The starting design is an antibody Fv that sits against a mostly helical face of the bromodomain of human BAZ1A (UniProt Q9NRL2). All structures and binding effects described here are inferred by computation, not observed in experiments.

Target sequence: GGVHELSAFEQLVVELVRHDDSWPFLKLVSKIQVPDYYDIIKKPIALNIIREKVNKCEYKLASEFIDDIELMFSNCFEYNPRNTSEAKAGTRLQAFFHIQAQKL

Starting design: VH: QVQLQESGPGLVKPSQTLSLTCTVSGGSIDSGYSWHWIRQHPGKGLEWIGSIYYSGRTDYNPSLKSLVTISADTSKNQFSLKLSSVTAADTAVYYCARGPYTSDHYYMDVWGQGTTVTVSS VL: DIQMTQSPSSVSASVGDRVTITCKASQSISSWVAWYQQKPGKAPEPLIYSASYLYSGVPSRFSGSGSGTDFTLTISSLQPEDFATYYCQQANSFPLTFGQGTKLEIK

A model of the two together, with the target as the first chain:
């Protein structure tokens, strides 16, 4: 990853955060509010964590960055039934992400 | 990049269990993707057999559901197919594949090379 | 189960020709269609997802369109490496199903 690649990761994360359907993904799910979440989801991740990893240059390959974002969506689909607002938001944001990821 | 490779016996006798393994390299089987088995019959088309997700959940083609088991071994970075009580109709090229995990919209973005299985006496 | 019907079953064309392959779903599948290219003795390779989006590395001469039940794959100027069998796949609901294929042959 050169300077242009790191800027592309940052721009993509910013686009995801600004999207109307980002609300389930901005920060980690609260264990207090959702007590069983961490019994089901073993590799939690959220946009604020991914953005911090980009800022710290922790992604060596574009594939590592893509995998973290895909994991974020997969956790949503694993925990939430498909008819929930969270799953529907995830479906729309993931579709948007797949389009934006073509630019990487 | 991620690569998938099928392995298993090429010849299986009728009524036996077909057992295949897909080895994943350049990525992790528990990285939040869907993992699929698809087969291609001679002179026909492609048939989805089933899927396993990073969480261990599975979905199977209803036409095969009592006969098929898909499982994963994270320590070996592999997922496997078992198909019981095979007949000549199960002769096909078997592929493993990967795609993004979604709520119900699955595309296969990486495919293995395929392995030919013949069911014959 | 959703049946995917491709047409034509085969097409013979020359380098430089424009080729269109169609795929019809037995019920509405929104835009949840993928297209794959398969050369003899090789695995299918992804071309298009969600009816119209090209995977990275797929040449721009390939395009997809459609929604609902009728979908097309178009190759705007056929190249020698495009002679292959093409499959559509619905991704709308389980079981996932594929079209029967369209073999594109050199004229």
């Amino acid at each position: 990853g050169g300077v242009h690649e790191l800027s592309a990761f940052e721009q993509l994360v910013v686009e995801l955060v600004r999207h109307d359907d980002s609300w389930p993904f901005l920060k980690l799910v609260s264990k207090i509010q959702v007590p069983d979440y961490y019994d089901i989801i073993k590799k939690p991740i959220a946009l604020n964590i991914i953005r911090e990893k980009v800022n710290k240059c922790e992604y060596k390959l574009a594939s590592e960055f893509i995998d973290d974002i895909e994991l974020m969506f997969s956790n949503c689909f694993e925990y939430n039934p498909r008819n929930t607002s969270e799953a529907k938001a995830g479906t729309r944001l993931q579709a948007f992400f797949h389009i934006q990821a073509q630019k990487l | 990049q991620v690569q998938l490779q099928e392995s298993g016996p090429g010849l299986v006798k009728p009524s036996q269990t077909l057992s295949l393994t897909c080895t994943v390299s350049g990525g992790s089987i528990d990285s939040g993707y869907s993992w699929h088995w698809i087969r291609q019959h001679p002179g026909k088309g492609l048939e989805w057999i089933g899927s396993i997700y990073y969480s261990g959940r599975t979905d199977y083609n209803p036409s095969l559901k009592s006969l098929v088991t898909i499982s994963a071994d994270t320590s070996k970075n592999q997922f496997s197919l078992k198909l019981s009580s095979v007949t000549a109709a199960d002769t096909a090229v078997y592929y493993c594949a990967r795609g993004p995990y979604t709520s119900d919209h699955y595309y296969m973005d990486v495919w293995g090379q395929g392995t030919t299985v013949t069911v014959s006496s | 189960d959703i049946q995917m019907t491709q047409s034509p079953s085969s097409v013979s064309a020359s380098v430089g020709d424009r080729v269109t392959i169609t795929c019809k779903a037995s019920q509405s599948i929104s835009s949840w269609v993928a297209w794959y290219q398969q050369k003899p003795g090789k695995a299918p390779e992804p071309l298009i997802y969600s009816a119209s989006y090209l995977y990275s590395g797929v040449p721009s001469r390939f395009s997809g369109s459609g929604s609902g039940t009728d979908f097309t794959l178009t190759i705007s100027s056929l190249q020698p490496e495009d002679f292959a069998t093409y499959y559509c796949q619905q991704a709308n609901s389980f079981p996932l199903t594929f079209g029967q294929g369209t073999k594109l042959e050199i004229k």

Residues are numbered sequentially along each chain, not by an antibody scheme. Heavy-chain CDR-H1 lies by target K43, D67 and E70, while CDR-H2 covers target L71, S74, N75 and E78. CDR-H3 reaches target F77, T91, Q94 and H98, and the light chain meets target H98, I99 and Q102. Each variant is compared with the baseline, the best design so far.

## Variant 1: light-chain 32 and 50

Light-chain W32→Y and S50→W replace two residues with no lasting target contact. The pair probably comes out behind in the prediction and is dropped. The new tryptophan rests against target A95, while the tyrosine stays unengaged. An added contact is evidently no guarantee of improvement.

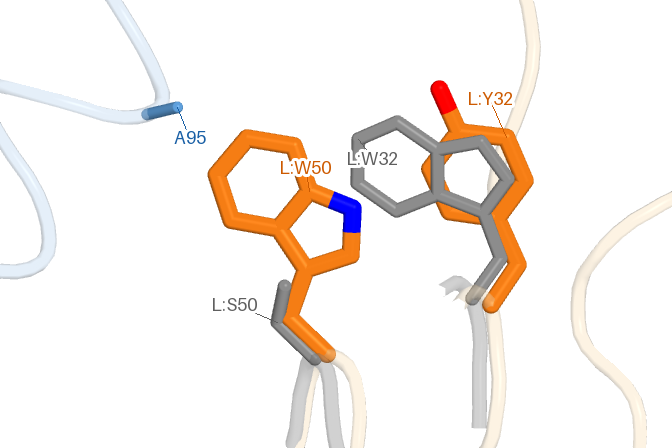
Light-chain S50→W and W32→Y with target A95; old side chains are gray, new ones orange and target residues blue. The close-ups each come from a single predicted structure, whose polar contacts are dashed; the discussion ignores those that don't recur across predictions.

## Variant 2: heavy-chain 33 and 105

Heavy-chain Y33→P replaces a tyrosine that hydrogen-bonds to target D67 and lies against D67 and E70. Heavy-chain H105→L changes a residue that only grazes target T91.

The variant scores far below the baseline and is discarded. It has no reliable modelled placement. Proline removes the aromatic ring and constrains the backbone, which could disrupt CDR-H1, but the two substitutions cannot be judged separately.

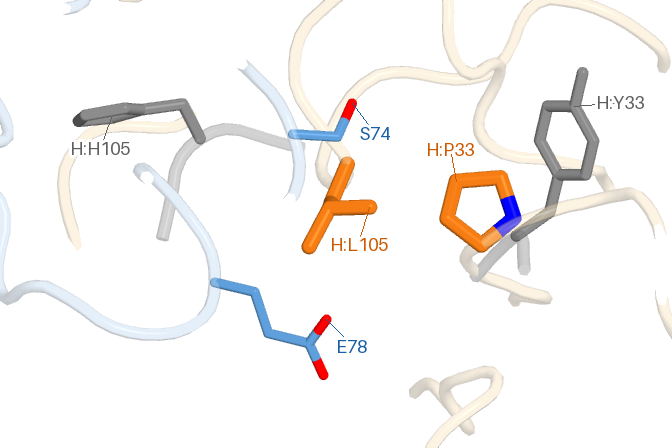
Heavy-chain Y33→P and H105→L with target S74 and E78, the old binder overlaid on the new pose.

## Variant 3: heavy-chain 31 and 34

The substitutions are heavy-chain S31→Y and S34→T. The first serine brushes target K43 and D67, and the second has no regular partner.

This design is predicted to bind more tightly and becomes the baseline. Heavy-chain Y31 nestles against target K43, D67, D68 and L71 and hydrogen-bonds to D68, while heavy-chain Y101 gains packing against target E78. The new ring plausibly covers surface that serine cannot reach, although heavy-chain T34, still out of contact, may help indirectly.

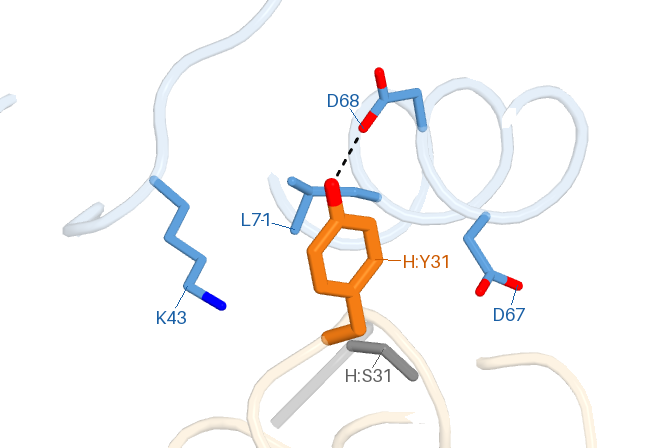
Heavy-chain S31→Y with target K43, D67, D68 and L71.

## Variant 4: heavy-chain 31, light-chain 32

Heavy-chain Y31→H exchanges the ring lying on target K43, D67, D68 and L71, and light-chain W32→Y alters a noncontacting position. Predicted binding is far weaker, so neither is kept. The complex is too uncertain for contacts to be read. Histidine, shorter and more polar, may be unable to cover target L71 while also reaching D68.

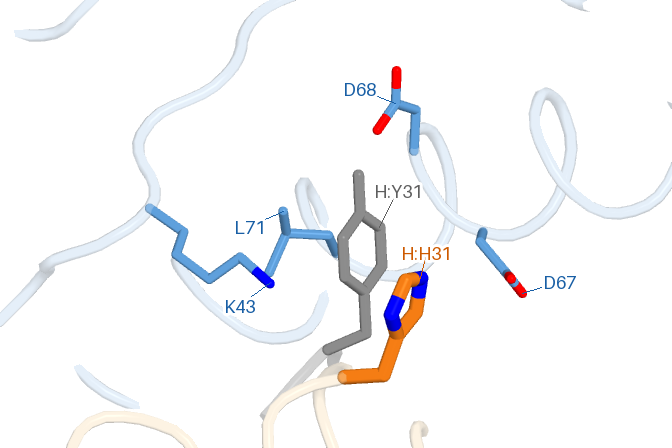
Heavy-chain Y31→H with target K43, D67, D68 and L71.

## Variant 5: heavy-chain 31 and 34, light-chain 32

Heavy-chain Y31→S removes the same ring and its hydrogen bond to target D68. With it come heavy-chain T34→G and light-chain W32→Y, both at positions without target partners.

The variant comes out behind in the prediction, and the baseline stands. The restored serine merely skims target D67. Heavy-chain S103 gains a backbone hydrogen bond to target R82 and light-chain Y49 gains packing against target H98, apparently too little compensation. The missing ring is a likely cause, though glycine could also loosen the loop.

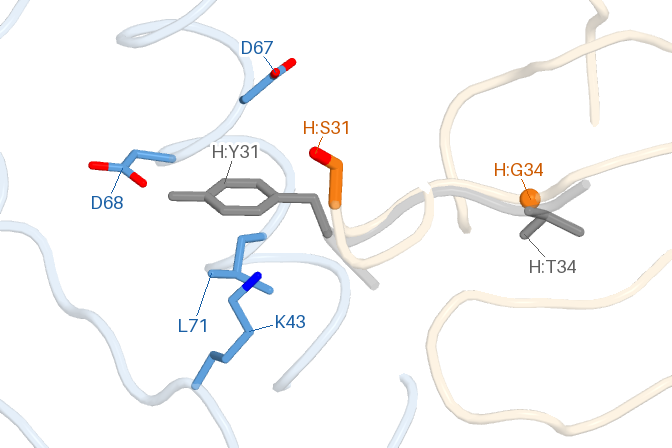
Heavy-chain Y31→S and T34→G with target K43, D67, D68 and L71.

## Variant 6: heavy-chain 59, light-chain 32 and 92

Heavy-chain D59→E joins light-chain W32→Y and N92→D, all at sites lacking persistent target contact. The set is predicted to be harmless but no better, and is not adopted. None of the replacements engages the target either. This suggests that light-chain W32→Y is not the main cause of the earlier losses.

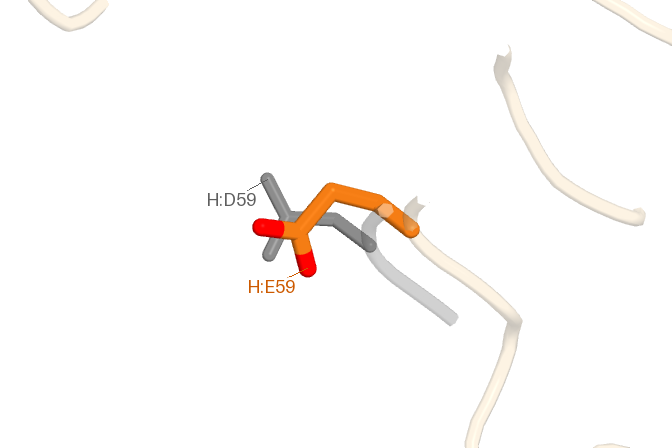
Heavy-chain D59→E, with no target residue close enough to draw.

## Variant 7: heavy-chain 27 and 105

Heavy-chain G27→H and H105→N change two residues that make no steady contact in the current baseline. The variant scores above it, and both substitutions carry forward.

Heavy-chain H27 leans on target D67 and hydrogen-bonds to it, while heavy-chain N105 finds no partner. Heavy-chain Y33 and S103 gain backbone hydrogen bonds to target S74 and R82, respectively. Heavy-chain Y107 settles against target H98, and heavy-chain Y31 loses its packing with target D67. A hydrogen-bond donor beside that acidic residue is a plausible benefit, but either substitution could drive the wider adjustments.

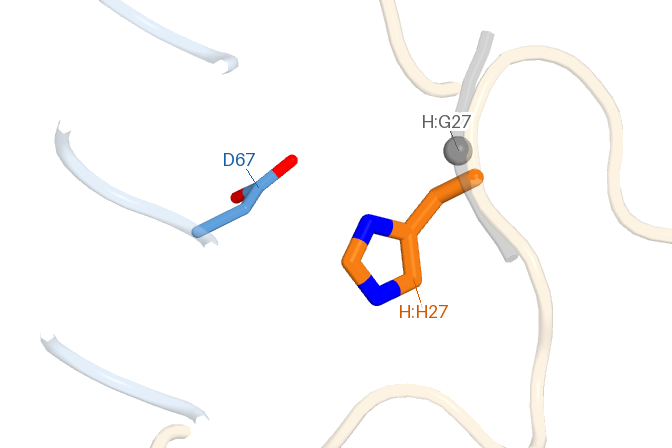
Heavy-chain G27→H with target D67.

## Variant 8: heavy-chain 59

Heavy-chain D59→E, now alone, lengthens a side chain that sits clear of the target. The prediction is essentially level, leaving the baseline in place. The glutamate also makes no lasting contact. Heavy-chain Y101 and light-chain Y49 add contacts with target E78 and Q102, respectively, while heavy-chain S103 loses its bond to target R82. These shifts seem to have little net effect.

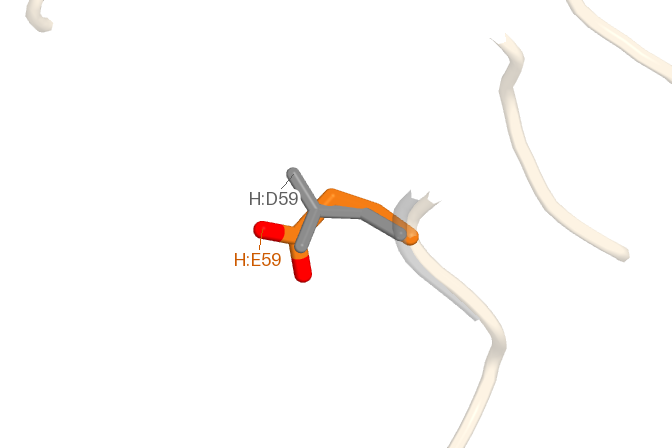
Heavy-chain D59→E, with no target residue near enough to show.

## Variant 9: heavy-chain 102, 103 and 107

Heavy-chain T102→I, S103→D and Y107→N all fall in CDR-H3. The threonine touches target Q94, and the serine lies against target F77 while hydrogen-bonding to R82 and T91. The tyrosine both packs against and hydrogen-bonds to target H98.

The combination is predicted to be very harmful and is dropped. No trustworthy pose emerges. Disturbing three contacting residues may be more than the loop tolerates, and a charge beside target F77 could be costly, but no single substitution can be blamed.

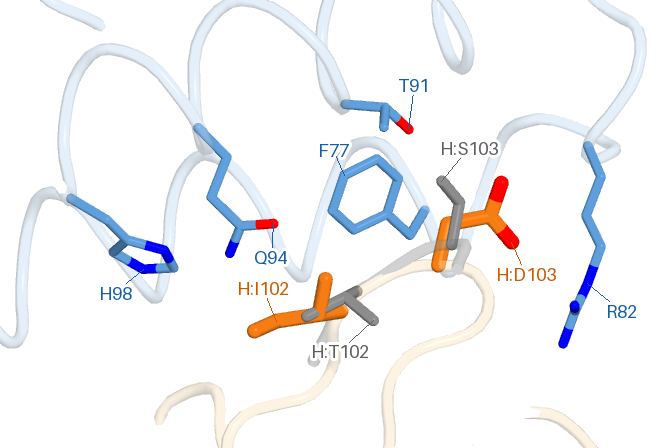
Heavy-chain S103→D and T102→I with target F77, R82, T91, Q94 and H98.

## Variant 10: heavy-chain 27, light-chain 32

Heavy-chain H27→G takes away the histidine bonded to target D67, alongside light-chain W32→Y at its noncontacting site. The variant is predicted to bind more weakly and is set aside.

Neither new residue holds on to the target. Heavy-chain Y31 regains packing with target D67, but heavy-chain Y33 loses its backbone bond to target S74. Since the light-chain substitution appears tolerated in variant 6, the histidine probably makes a contribution of its own.

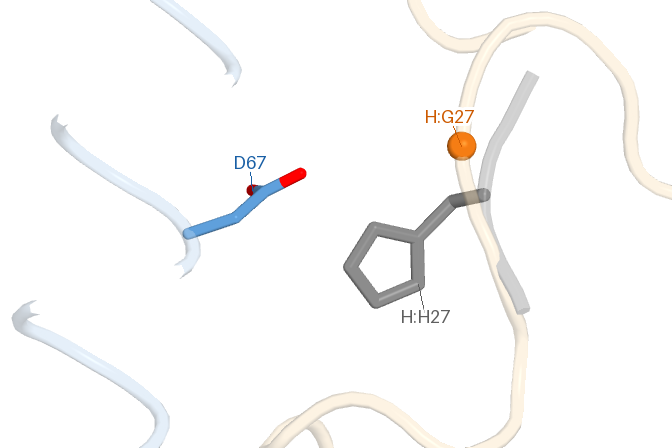
Heavy-chain H27→G with target D67.

## Variant 11: heavy-chain 103

Heavy-chain S103→T adds a methyl group to a residue that touches target F77 and hydrogen-bonds to target T91 and, through its backbone, R82. It comes out slightly ahead in the prediction and becomes the baseline. Threonine retains all those interactions and also packs against target R82. The small gain likely comes from filling extra space while keeping the hydroxyl.

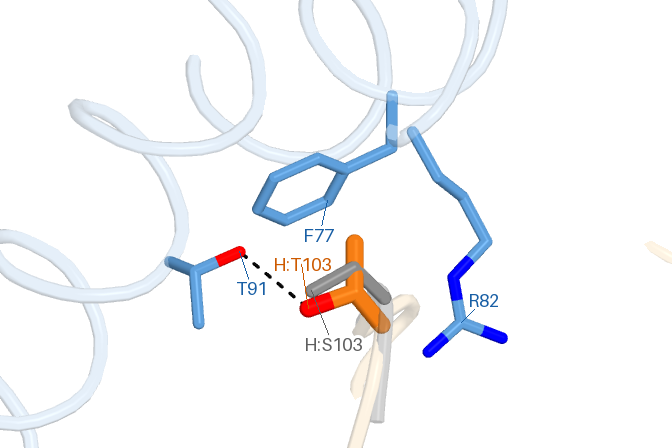
Heavy-chain S103→T with target F77, R82 and T91.

## Variant 12: heavy-chain 101

Heavy-chain Y101→M replaces a ring lying across target S74, F77 and E78. This tyrosine also hydrogen-bonds to target E78 and, by its backbone, Q94.

The variant scores below the baseline and is not kept. Methionine retains the packing partners and backbone bond but loses the bond to target E78. Heavy-chain Y107 lets go of target H98, although heavy-chain Q1, R57 and P100 gain packing with target L61, E78 and E70, respectively. A flexible side chain may brace CDR-H3 less well than a flat ring.

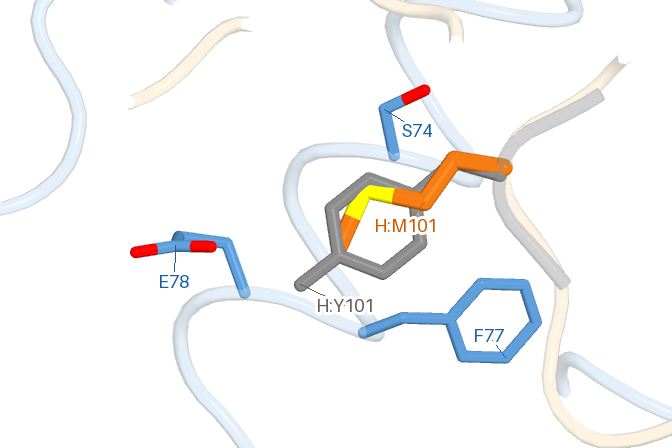
Heavy-chain Y101→M with target S74, F77 and E78.

## Variant 13: heavy-chain 59, light-chain 32 and 50

Heavy-chain D59→E is combined with light-chain W32→Y and S50→Y. None of the old residues has a stable target partner. Predicted binding is slightly weaker, so the baseline holds. The replacements are equally unengaged, and contacts do not explain the dip. Together with variant 1, it hints that bulk at light-chain 50 is unhelpful.

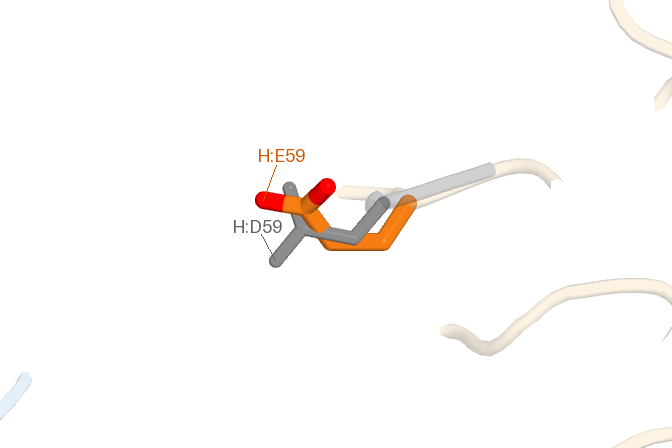
Heavy-chain D59→E, with no target residue within drawing range.

## Variant 14: heavy-chain 101 again

Heavy-chain Y101→F removes the hydroxyl from the tyrosine that bonds to target E78 and rests on S74, F77 and E78. The variant scores about level with the baseline, which keeps its tyrosine.

Phenylalanine preserves the packing and the backbone bond to target Q94. Heavy-chain R57 gains packing with target E78, and heavy-chain Y106 bonds to target R82 in place of heavy-chain T103. Some contacts with target H98 lapse. Both methionine and phenylalanine lack the bond to target E78, yet only methionine falls behind, suggesting that the ring matters more than the hydroxyl.

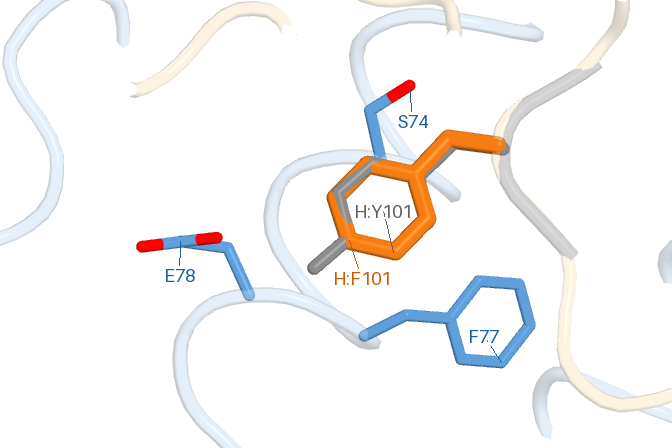
Heavy-chain Y101→F with target S74, F77 and E78.

## The resulting design

Variant 11 is the best overall, carrying heavy-chain G27→H, S31→Y, S34→T, S103→T and H105→N with an unchanged light chain. It is predicted to bind far more tightly than the start, and its interface is modelled with confidence.

Final design: VH: QVQLQESGPGLVKPSQTLSLTCTVSGHSIDYGYTWHWIRQHPGKGLEWIGSIYYSGRTDYNPSLKSLVTISADTSKNQFSLKLSSVTAADTAVYYCARGPYTTDNYYMDVWGQGTTVTVSS VL: DIQMTQSPSSVSASVGDRVTITCKASQSISSWVAWYQQKPGKAPEPLIYSASYLYSGVPSRFSGSGSGTDFTLTISSLQPEDFATYYCQQANSFPLTFGQGTKLEIK

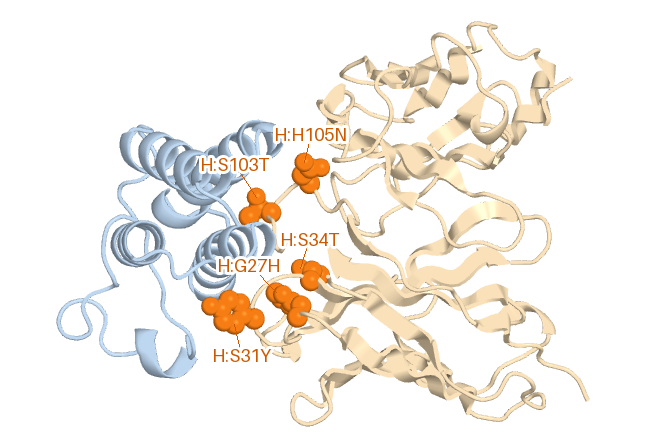
The whole final complex, with the target pale blue, the binder pale orange and side chains that differ from the start as orange spheres.

## What this target wants

The predictions favor hydrogen-bonding rings around target D67 and D68: histidine at heavy-chain 27 and tyrosines at heavy-chain 31 and 33. Around target F77, they favor an aromatic ring at heavy-chain 101 and a small hydroxyl-bearing residue at heavy-chain 103, with threonine slightly preferred to serine.

Heavy-chain Y54, S55 and R57 surround target E78, heavy-chain D30 pairs with target K43, and light-chain Y49, Y53 and L54 cover target H98, I99 and Q102. These positions support the modelled interface, though no variant tests them.

The predictions argue against shrinking heavy-chain 27 or 31, or placing methionine at heavy-chain 101. On evidence from combined substitutions, they also discourage proline at heavy-chain 33, changing several CDR-H3 contacts at once and, more tentatively, large rings at light-chain 50. Conservative changes at heavy-chain 59 and light-chain 32 and 92 offer no predicted gain.